# Designing a minibinder against a Mycobacteriales aminotransferase

The target is an aminotransferase from Mycobacteriales, possibly a single domain of it.

Target sequence: MRAVTSTELRDHLLRGKPYAFDPYRGTDLAQGVPRPFKAAKLGLEPFRYCPLCGRRMVTQVLPNGWTARCSRHGEISSYLFEH

Starting binder: GPYDSNPPVGMRVYEDDNGNIVIDLKLGKRVWRLILPKDVDDDVVDEIIRFHARLMILYVKLQSQ

The predicted pose of the binder on its target:
């Protein structure tokens, strides 16, 4: 049986929904916060904790950006935050 | 996606089975691993990641000259 990769985290962020957990500290934001950090952190500072569940992510940083994968909610990349 | 599964330059940051923070850095064929205790302050982890990211960028600049 093949595993299906979740897009839940990507979709959540694309829709601008509030963060349940701080992606750099893993702290529970209780009531949700629409972006608990400054945009400057998004460059070469990958998310380390899943905004949906707070679990630590597996992240990869490259010269041109980063990816971060939550085992439950899928993978995102810094591309989501570029203009 | 925009990132190779085995890029020539890159860094992976993840948690091992003991909760330690592992940073794997690859600069071409050179690889090394830094393991930080799980109780390291997240601000310190951010600074260490930023340092490794700068090493990657400098390495790429040297390769392009």
């Amino acid at each position: 049986m093949r595993a299906v990769t979740s897009t839940e985290l990507r979709d959540h962020l694309l829709r601008g929904k509030p963060y349940a957990f701080d992606p750099y500290r893993g702290t529970d934001l209780a009531q949700g916060v629409p972006r608990p950090f400054k945009a400057a952190k998004l460059g070469l500072e990958p998310f380390r904790y899943c905004p949906l569940c707070g679990r630590r992510m597996v992240t990869q940083v490259l010269p041109n950006g980063w990816t971060a994968r939550c085992s439950r909610h899928g993978e995102i990349s810094s591309y989501l935050f570029e203009h | 996606g925009p990132y190779d599964s085995n890029p020539p330059v890159g860094m992976r940051v993840y948690e091992d089975d003991n909760g330690n923070i592992v940073i794997d850095l690859k600069l071409g064929k050179r690889v090394w691993r830094l393991i930080l205790p799980k109780d390291v302050d997240d601000d310190v982890v951010d600074e260490i990641i930023r340092f490794h990211a700068r090493l990657m960028i400098l390495y790429v600049k040297l390769q392009s000259q």

All structures here are modelled, and every outcome is a prediction drawn from them rather than a measurement.

## The start of the helix and the first strand

Q: Trial 1 makes K38R, D42R and R50K in the binder. Loop residue Lys38 grazes target Arg56. In the helix, Asp42 touches target Arg25, Arg48 and Tyr49, and Arg50 forms a salt bridge with target Glu45. What happens?

A: The design ranks lower than the start, which remains the running best. The model cannot place it reliably, so its contacts are unknown. Arg42 may be repelled by the target's arginines, but no single change can be blamed.

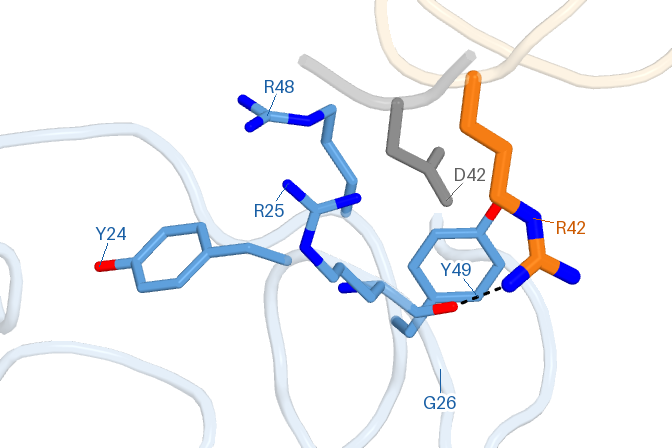
D42R near target Arg25, Arg48 and Tyr49, with the old side chain gray, the new one orange and target residues blue. In every panel, a dashed line is a polar contact in that particular model; the description keeps to bonds found in a majority of the models.

Q: Trial 2 makes R12W in the binder's first strand, where Arg12 rests against target Gln60. How does an aromatic ring fare?

A: It is favored by the calculation and joins the running best. Trp12 still touches target Gln60, while binder Pro2 gains target Gly65, Trp66 and Thr67, and binder Tyr3 loses target Leu62 and Thr67. The benefit may come partly from this rearranged N-terminus.

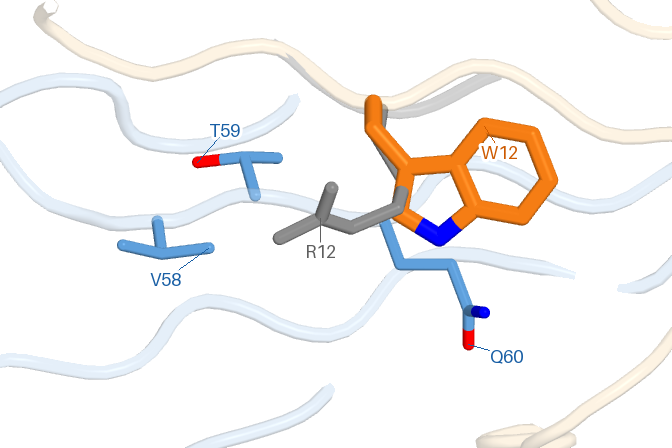
R12W beside target Val58, Thr59 and Gln60.

Q: Trial 3 combines P2V, E15L and D42N. Pro2 lies against target Gly65, Trp66, Thr67 and Tyr79, while Glu15 and Asp42 form salt bridges with target Arg56 and Arg48, respectively. Where does this design rank?

A: Far lower. Val2 finds no lasting contact and both salt bridges vanish, though Leu15 still touches target Arg56 and Asn42 hydrogen-bonds to target Tyr49 and the Arg25 backbone. Lost charge pairing and lost packing could each contribute.

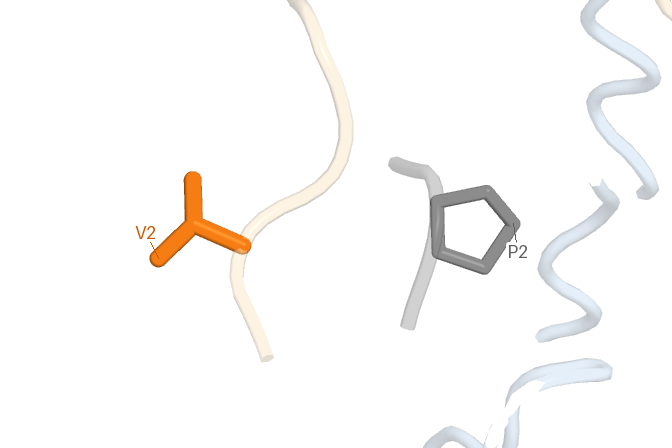
P2V, with the old binder laid onto the new pose and no target residue near enough to draw.

Q: Trial 4 makes W12N, shrinking the side chain that lies on target Gln60. What is the effect?

A: The predicted effect is strongly negative, so Trp12 stays. Asn12 still touches target Gln60, but binder Pro2 leaves target Gly65, Trp66 and Thr67. This suggests that position 12 influences how the N-terminus settles.

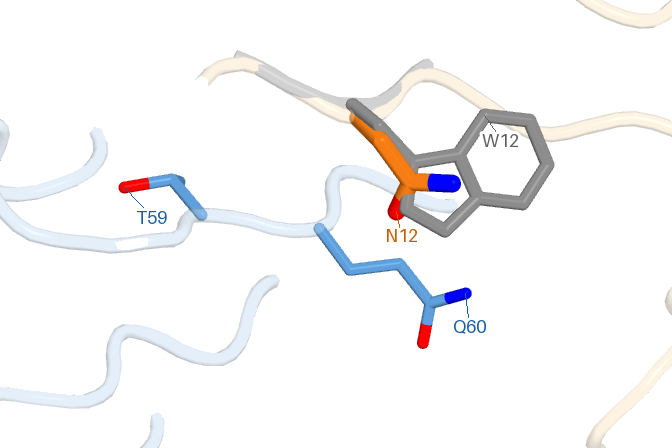
W12N beside target Thr59 and Gln60.

Q: Trial 5 pairs V13Y with D43E. Val13 shares a backbone hydrogen bond with target Thr59, and Asp43 forms a salt bridge with target Arg25. How do larger side chains do?

A: They come out behind in the prediction. Tyr13 keeps the backbone bond and reaches target Arg48 and Arg56, but Glu43 hardly meets target Arg25, and binder Asp42 loses its bonds to target Arg48 and Tyr49. The new contacts probably fail to repay the disturbed charge network.

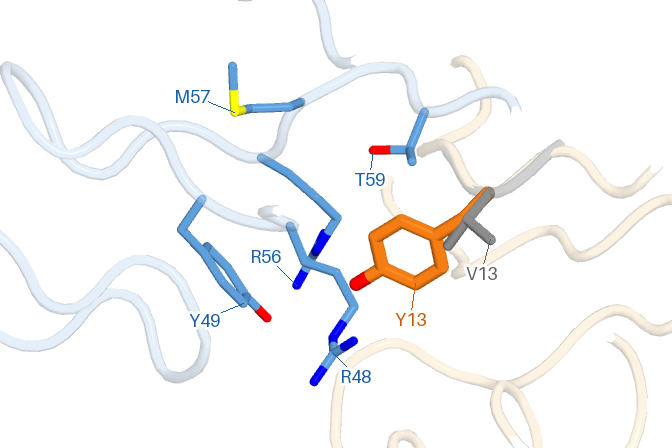
V13Y among target Arg48, Tyr49, Arg56 and Thr59.

Q: Trial 6 makes D46V in the helix, where Asp46 forms a salt bridge with target Arg48. What follows?

A: The change is predicted to destabilize the complex greatly, and no dependable binding arrangement emerges. Valine cannot pair with arginine and is a poor helix former, either of which could explain the loss.

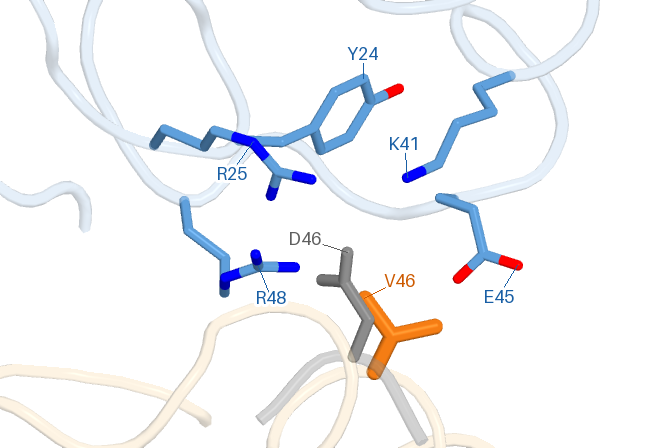
D46V near target Arg25, Lys41, Glu45 and Arg48.

## The N-terminal loop and the strand pairing

Q: Trial 7 combines G1P and W12N. Gly1 only brushes target Ser77 and Tyr79, and Trp12 lies on target Gln60. How does the pair compare?

A: It comes out ahead in the prediction, and both changes enter the running best. Pro1 settles against target Leu62, Asn64, Gly65 and Trp66, partly replacing binder Pro2, and Asn12 hydrogen-bonds to target Gln60. Since W12N alone ranks far lower, G1P makes the difference, perhaps by anchoring the loop with a rigid ring.

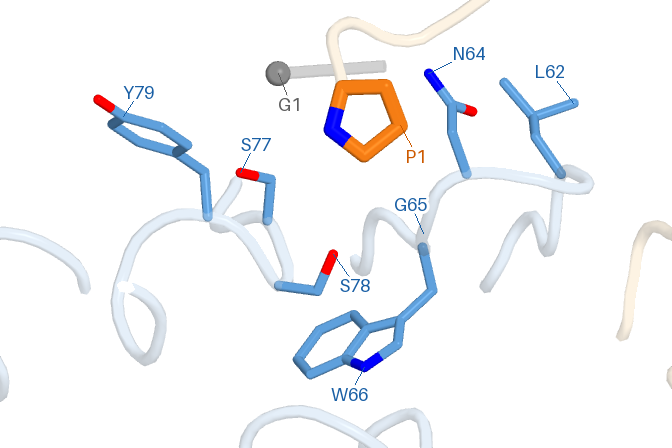
G1P near target Leu62, Asn64, Gly65, Trp66 and Tyr79.

Q: Trial 8 makes V13I, at the residue whose backbone pairs with target Thr59. What does an extra methyl group do?

A: The prediction is essentially unchanged, and the running best keeps Val13. Ile13 retains the backbone bond and adds packing against target Thr59, apparently too little to matter.

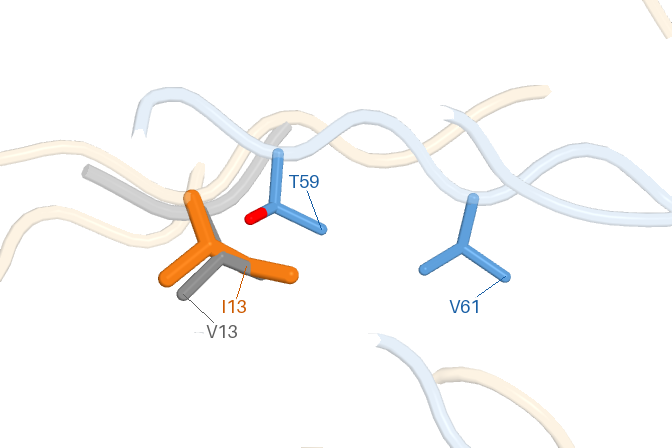
V13I beside target Thr59 and Val61.

Q: Trial 9 makes M11I, Y14R and D42L. Met11 pairs with target Val61, Tyr14 covers target Val58, and Asp42 engages target Arg25, Arg48 and Tyr49. What is the result?

A: The set is strongly disfavored by the calculation. Ile11 preserves the pairing, but Arg14 has no stable partner, and Leu42 touches target Arg25 and Tyr49 without polar bonds. Positions 14 and 42 are the likelier causes, though neither is tested alone.

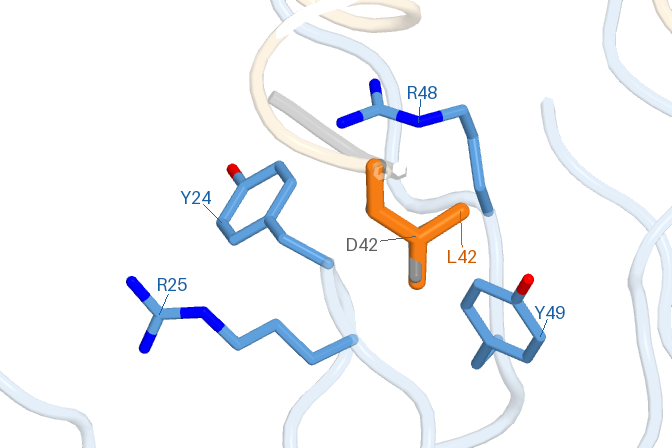
D42L near target Arg25, Arg48 and Tyr49.

## Along the helix

Q: Trial 10 combines V13I, A53H and V60E. Val13 pairs with target Thr59; in the helix, Ala53 has no consistent contact and Val60 touches target Pro63. Where does this land?

A: It ranks higher, and all three changes pass into the running best. His53 hydrogen-bonds to the backbone of target Leu62 and Pro63. Binder His53, Met56 and Glu60 all rest on that proline, and Ile13 on target Thr59. With V13I neutral alone, the histidine's new bonds are a plausible explanation, but Glu60 or the combination may also matter.

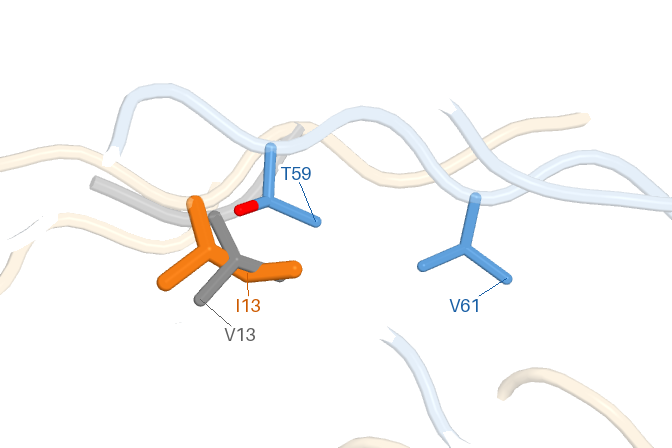
V13I with target Thr59 and Val61.

Q: Trial 11 makes M56W, where Met56 nestles against target Val61, Leu62 and Pro63. How does a bigger hydrophobic group fare?

A: It comes out far behind in the prediction. Trp56 touches the same residues, so local contacts do not explain the result. Elsewhere, binder Pro1 loses target Gly65 and Trp66, and Ile13 its packing with target Thr59, hinting that the bulky ring shifts the binder.

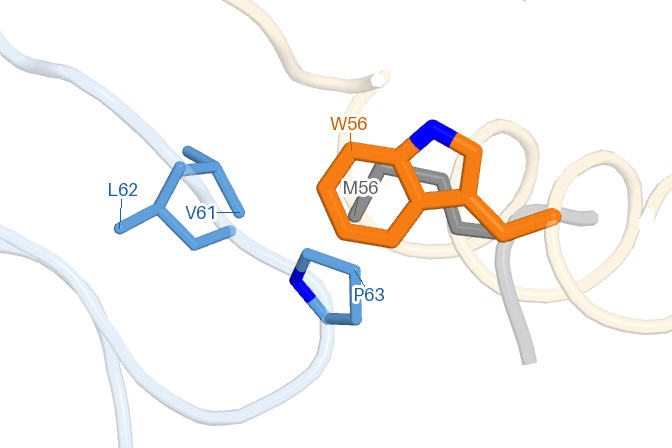
M56W beside target Val61, Leu62 and Pro63.

Q: Trial 12 pairs E15K with D46E. Glu15 lies against target Arg56, and Asp46 forms salt bridges with target Arg25 and Arg48. What happens to the complex?

A: The pair is predicted to destabilize it greatly. Lys15 puts a positive charge beside target Arg56. Glu46 trades its arginine partners for target Lys41 and sits close to the negative target Glu45. Repulsion at either site could be responsible.

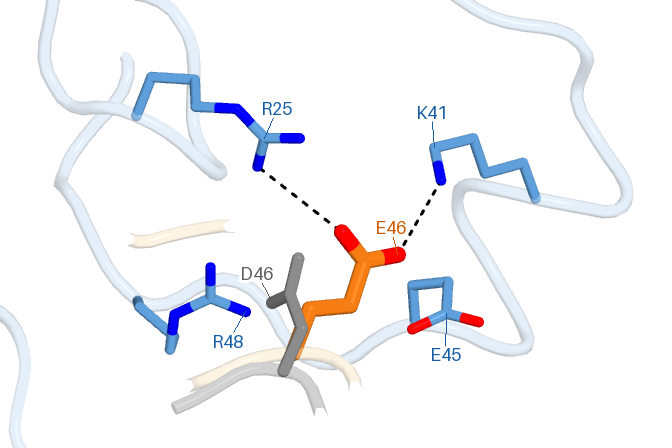
D46E among target Arg25, Lys41, Glu45 and Arg48.

## The N-terminal loop and the helix tip

Q: Trial 13 makes P2F and E60A. Pro2 touches target Tyr79, and Glu60 touches target Pro63. How does the calculation respond?

A: The design is heavily disfavored. Neither new side chain holds a contact, binder Pro1 leaves target Gly65 and Trp66, and binder Tyr3 leaves target Gln60. Pro2 may help shape the loop, but its role cannot be separated from that of Glu60.

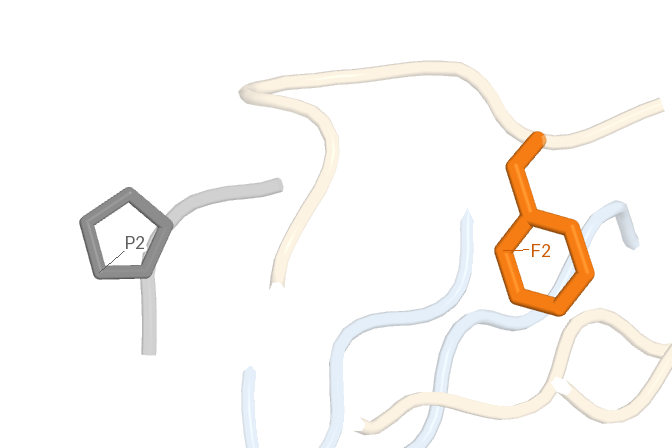
P2F, with the old binder overlaid on the new pose and no target residue within drawing range.

Q: Trial 14 restores starting residues through P1G, I13V and E60V. Pro1 touches target Gly65, Trp66 and Tyr79, Ile13 target Thr59, and Glu60 target Pro63. What is the effect?

A: The predicted effect is negative. Gly1 makes no lasting contact, Val13 keeps only its backbone bond, and Val60 just skims target Pro63. Earlier trials make the loss of Pro1 a reasonable suspect, without proving it here.

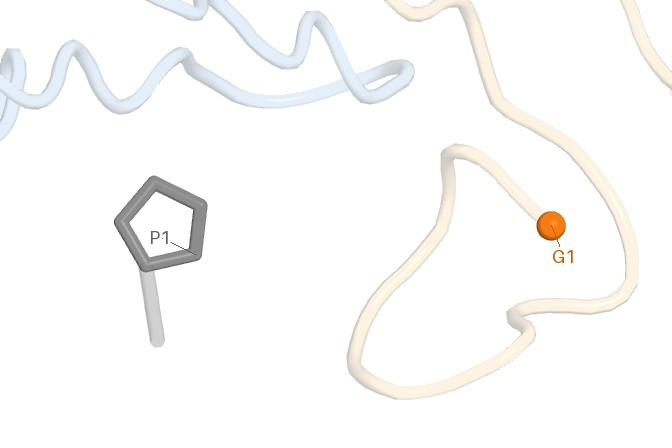
P1G, with the old binder placed on the new pose and no target residue close enough to show.

Q: Trial 15 makes I57E, at a helix position that only grazes target Pro63. What does a charge do there?

A: The design ranks far lower. Glu57 finds no regular partner, while binder Pro1 and Tyr3 lose target contacts. So small a direct contact hardly explains the drop; Ile57 may instead support the binder's own fold.

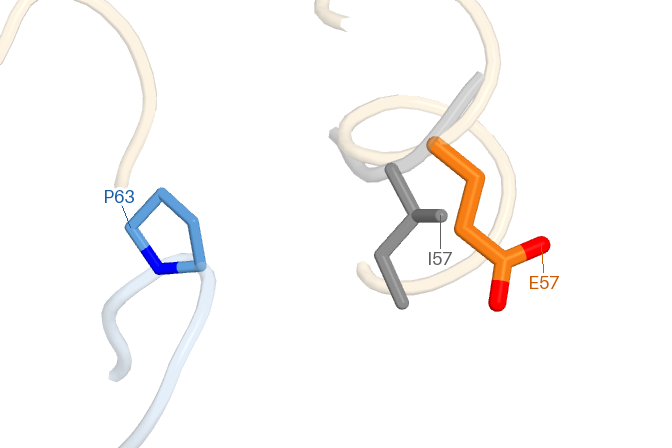
I57E near target Pro63.

Q: Trial 16 makes Y3S in the loop, where Tyr3 leans on target Gln60. How does a small polar residue compare?

A: It falls far behind in the prediction. Ser3 holds no contact, binder Asp4 loses a backbone hydrogen bond with target Gln60, and binder Pro1 slips from target Gly65 and Trp66. The aromatic ring probably helps position the whole loop.

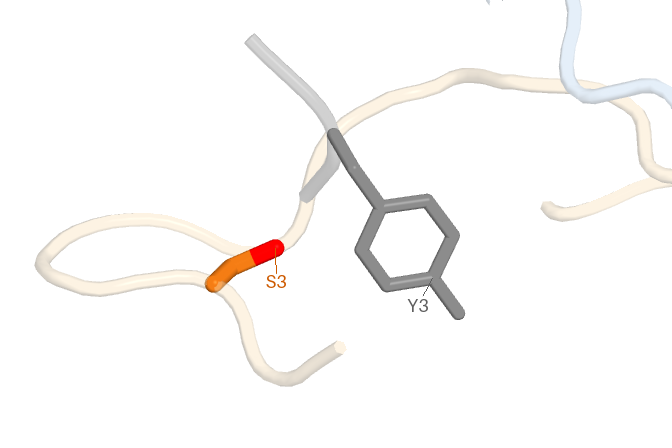
Y3S, with the old binder superimposed on the new pose and no target residue near enough to appear.

## The whole interface

The overall best is the design from trial 10. It carries G1P, R12N, V13I, A53H and V60E, ranks far higher than the start, and has a confidently predicted interface.

Final binder: PPYDSNPPVGMNIYEDDNGNIVIDLKLGKRVWRLILPKDVDDDVVDEIIRFHHRLMILYEKLQSQ

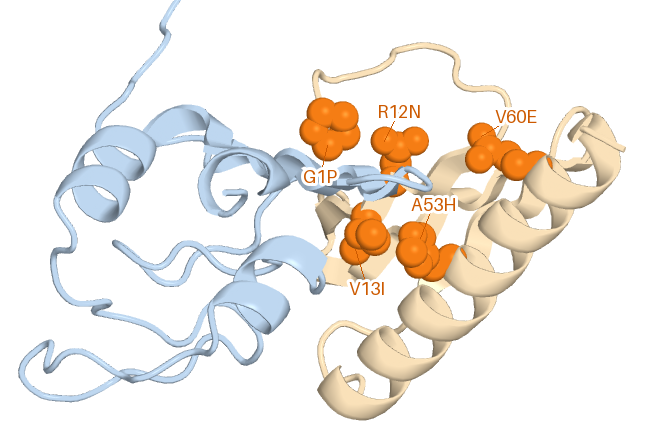
The final complex, with the target pale blue, the binder pale orange and side chains that differ from the start as orange spheres.

The predictions favor an acidic start to the binder's helix, with Asp42, Asp43 and Asp46 facing the patch formed by target Arg25 and Arg48. Every design altering these aspartates ranks lower, even with glutamate, though only Asp46 is changed alone.

Along the strand, they favor backbone pairing of binder Met11 and Ile13 with target Val61 and Thr59, with valine serving about equally at position 13. The best design also keeps Tyr14 on target Val58 and Glu15 beside target Arg56.

Around target Pro63, the favored arrangement is a hydrogen-bonding His53, a flexible Met56, a hydrophobic Ile57 and a long Glu60 side chain. At the binder's N-terminus, it is rigid Pro1 and Pro2 near target Gly65, Trp66 and Tyr79, followed by an aromatic Tyr3 on target Gln60.

The predictions argue against placing like charges together, putting tryptophan at binder position 56 or glutamate at 57, and loosening the N-terminal loop.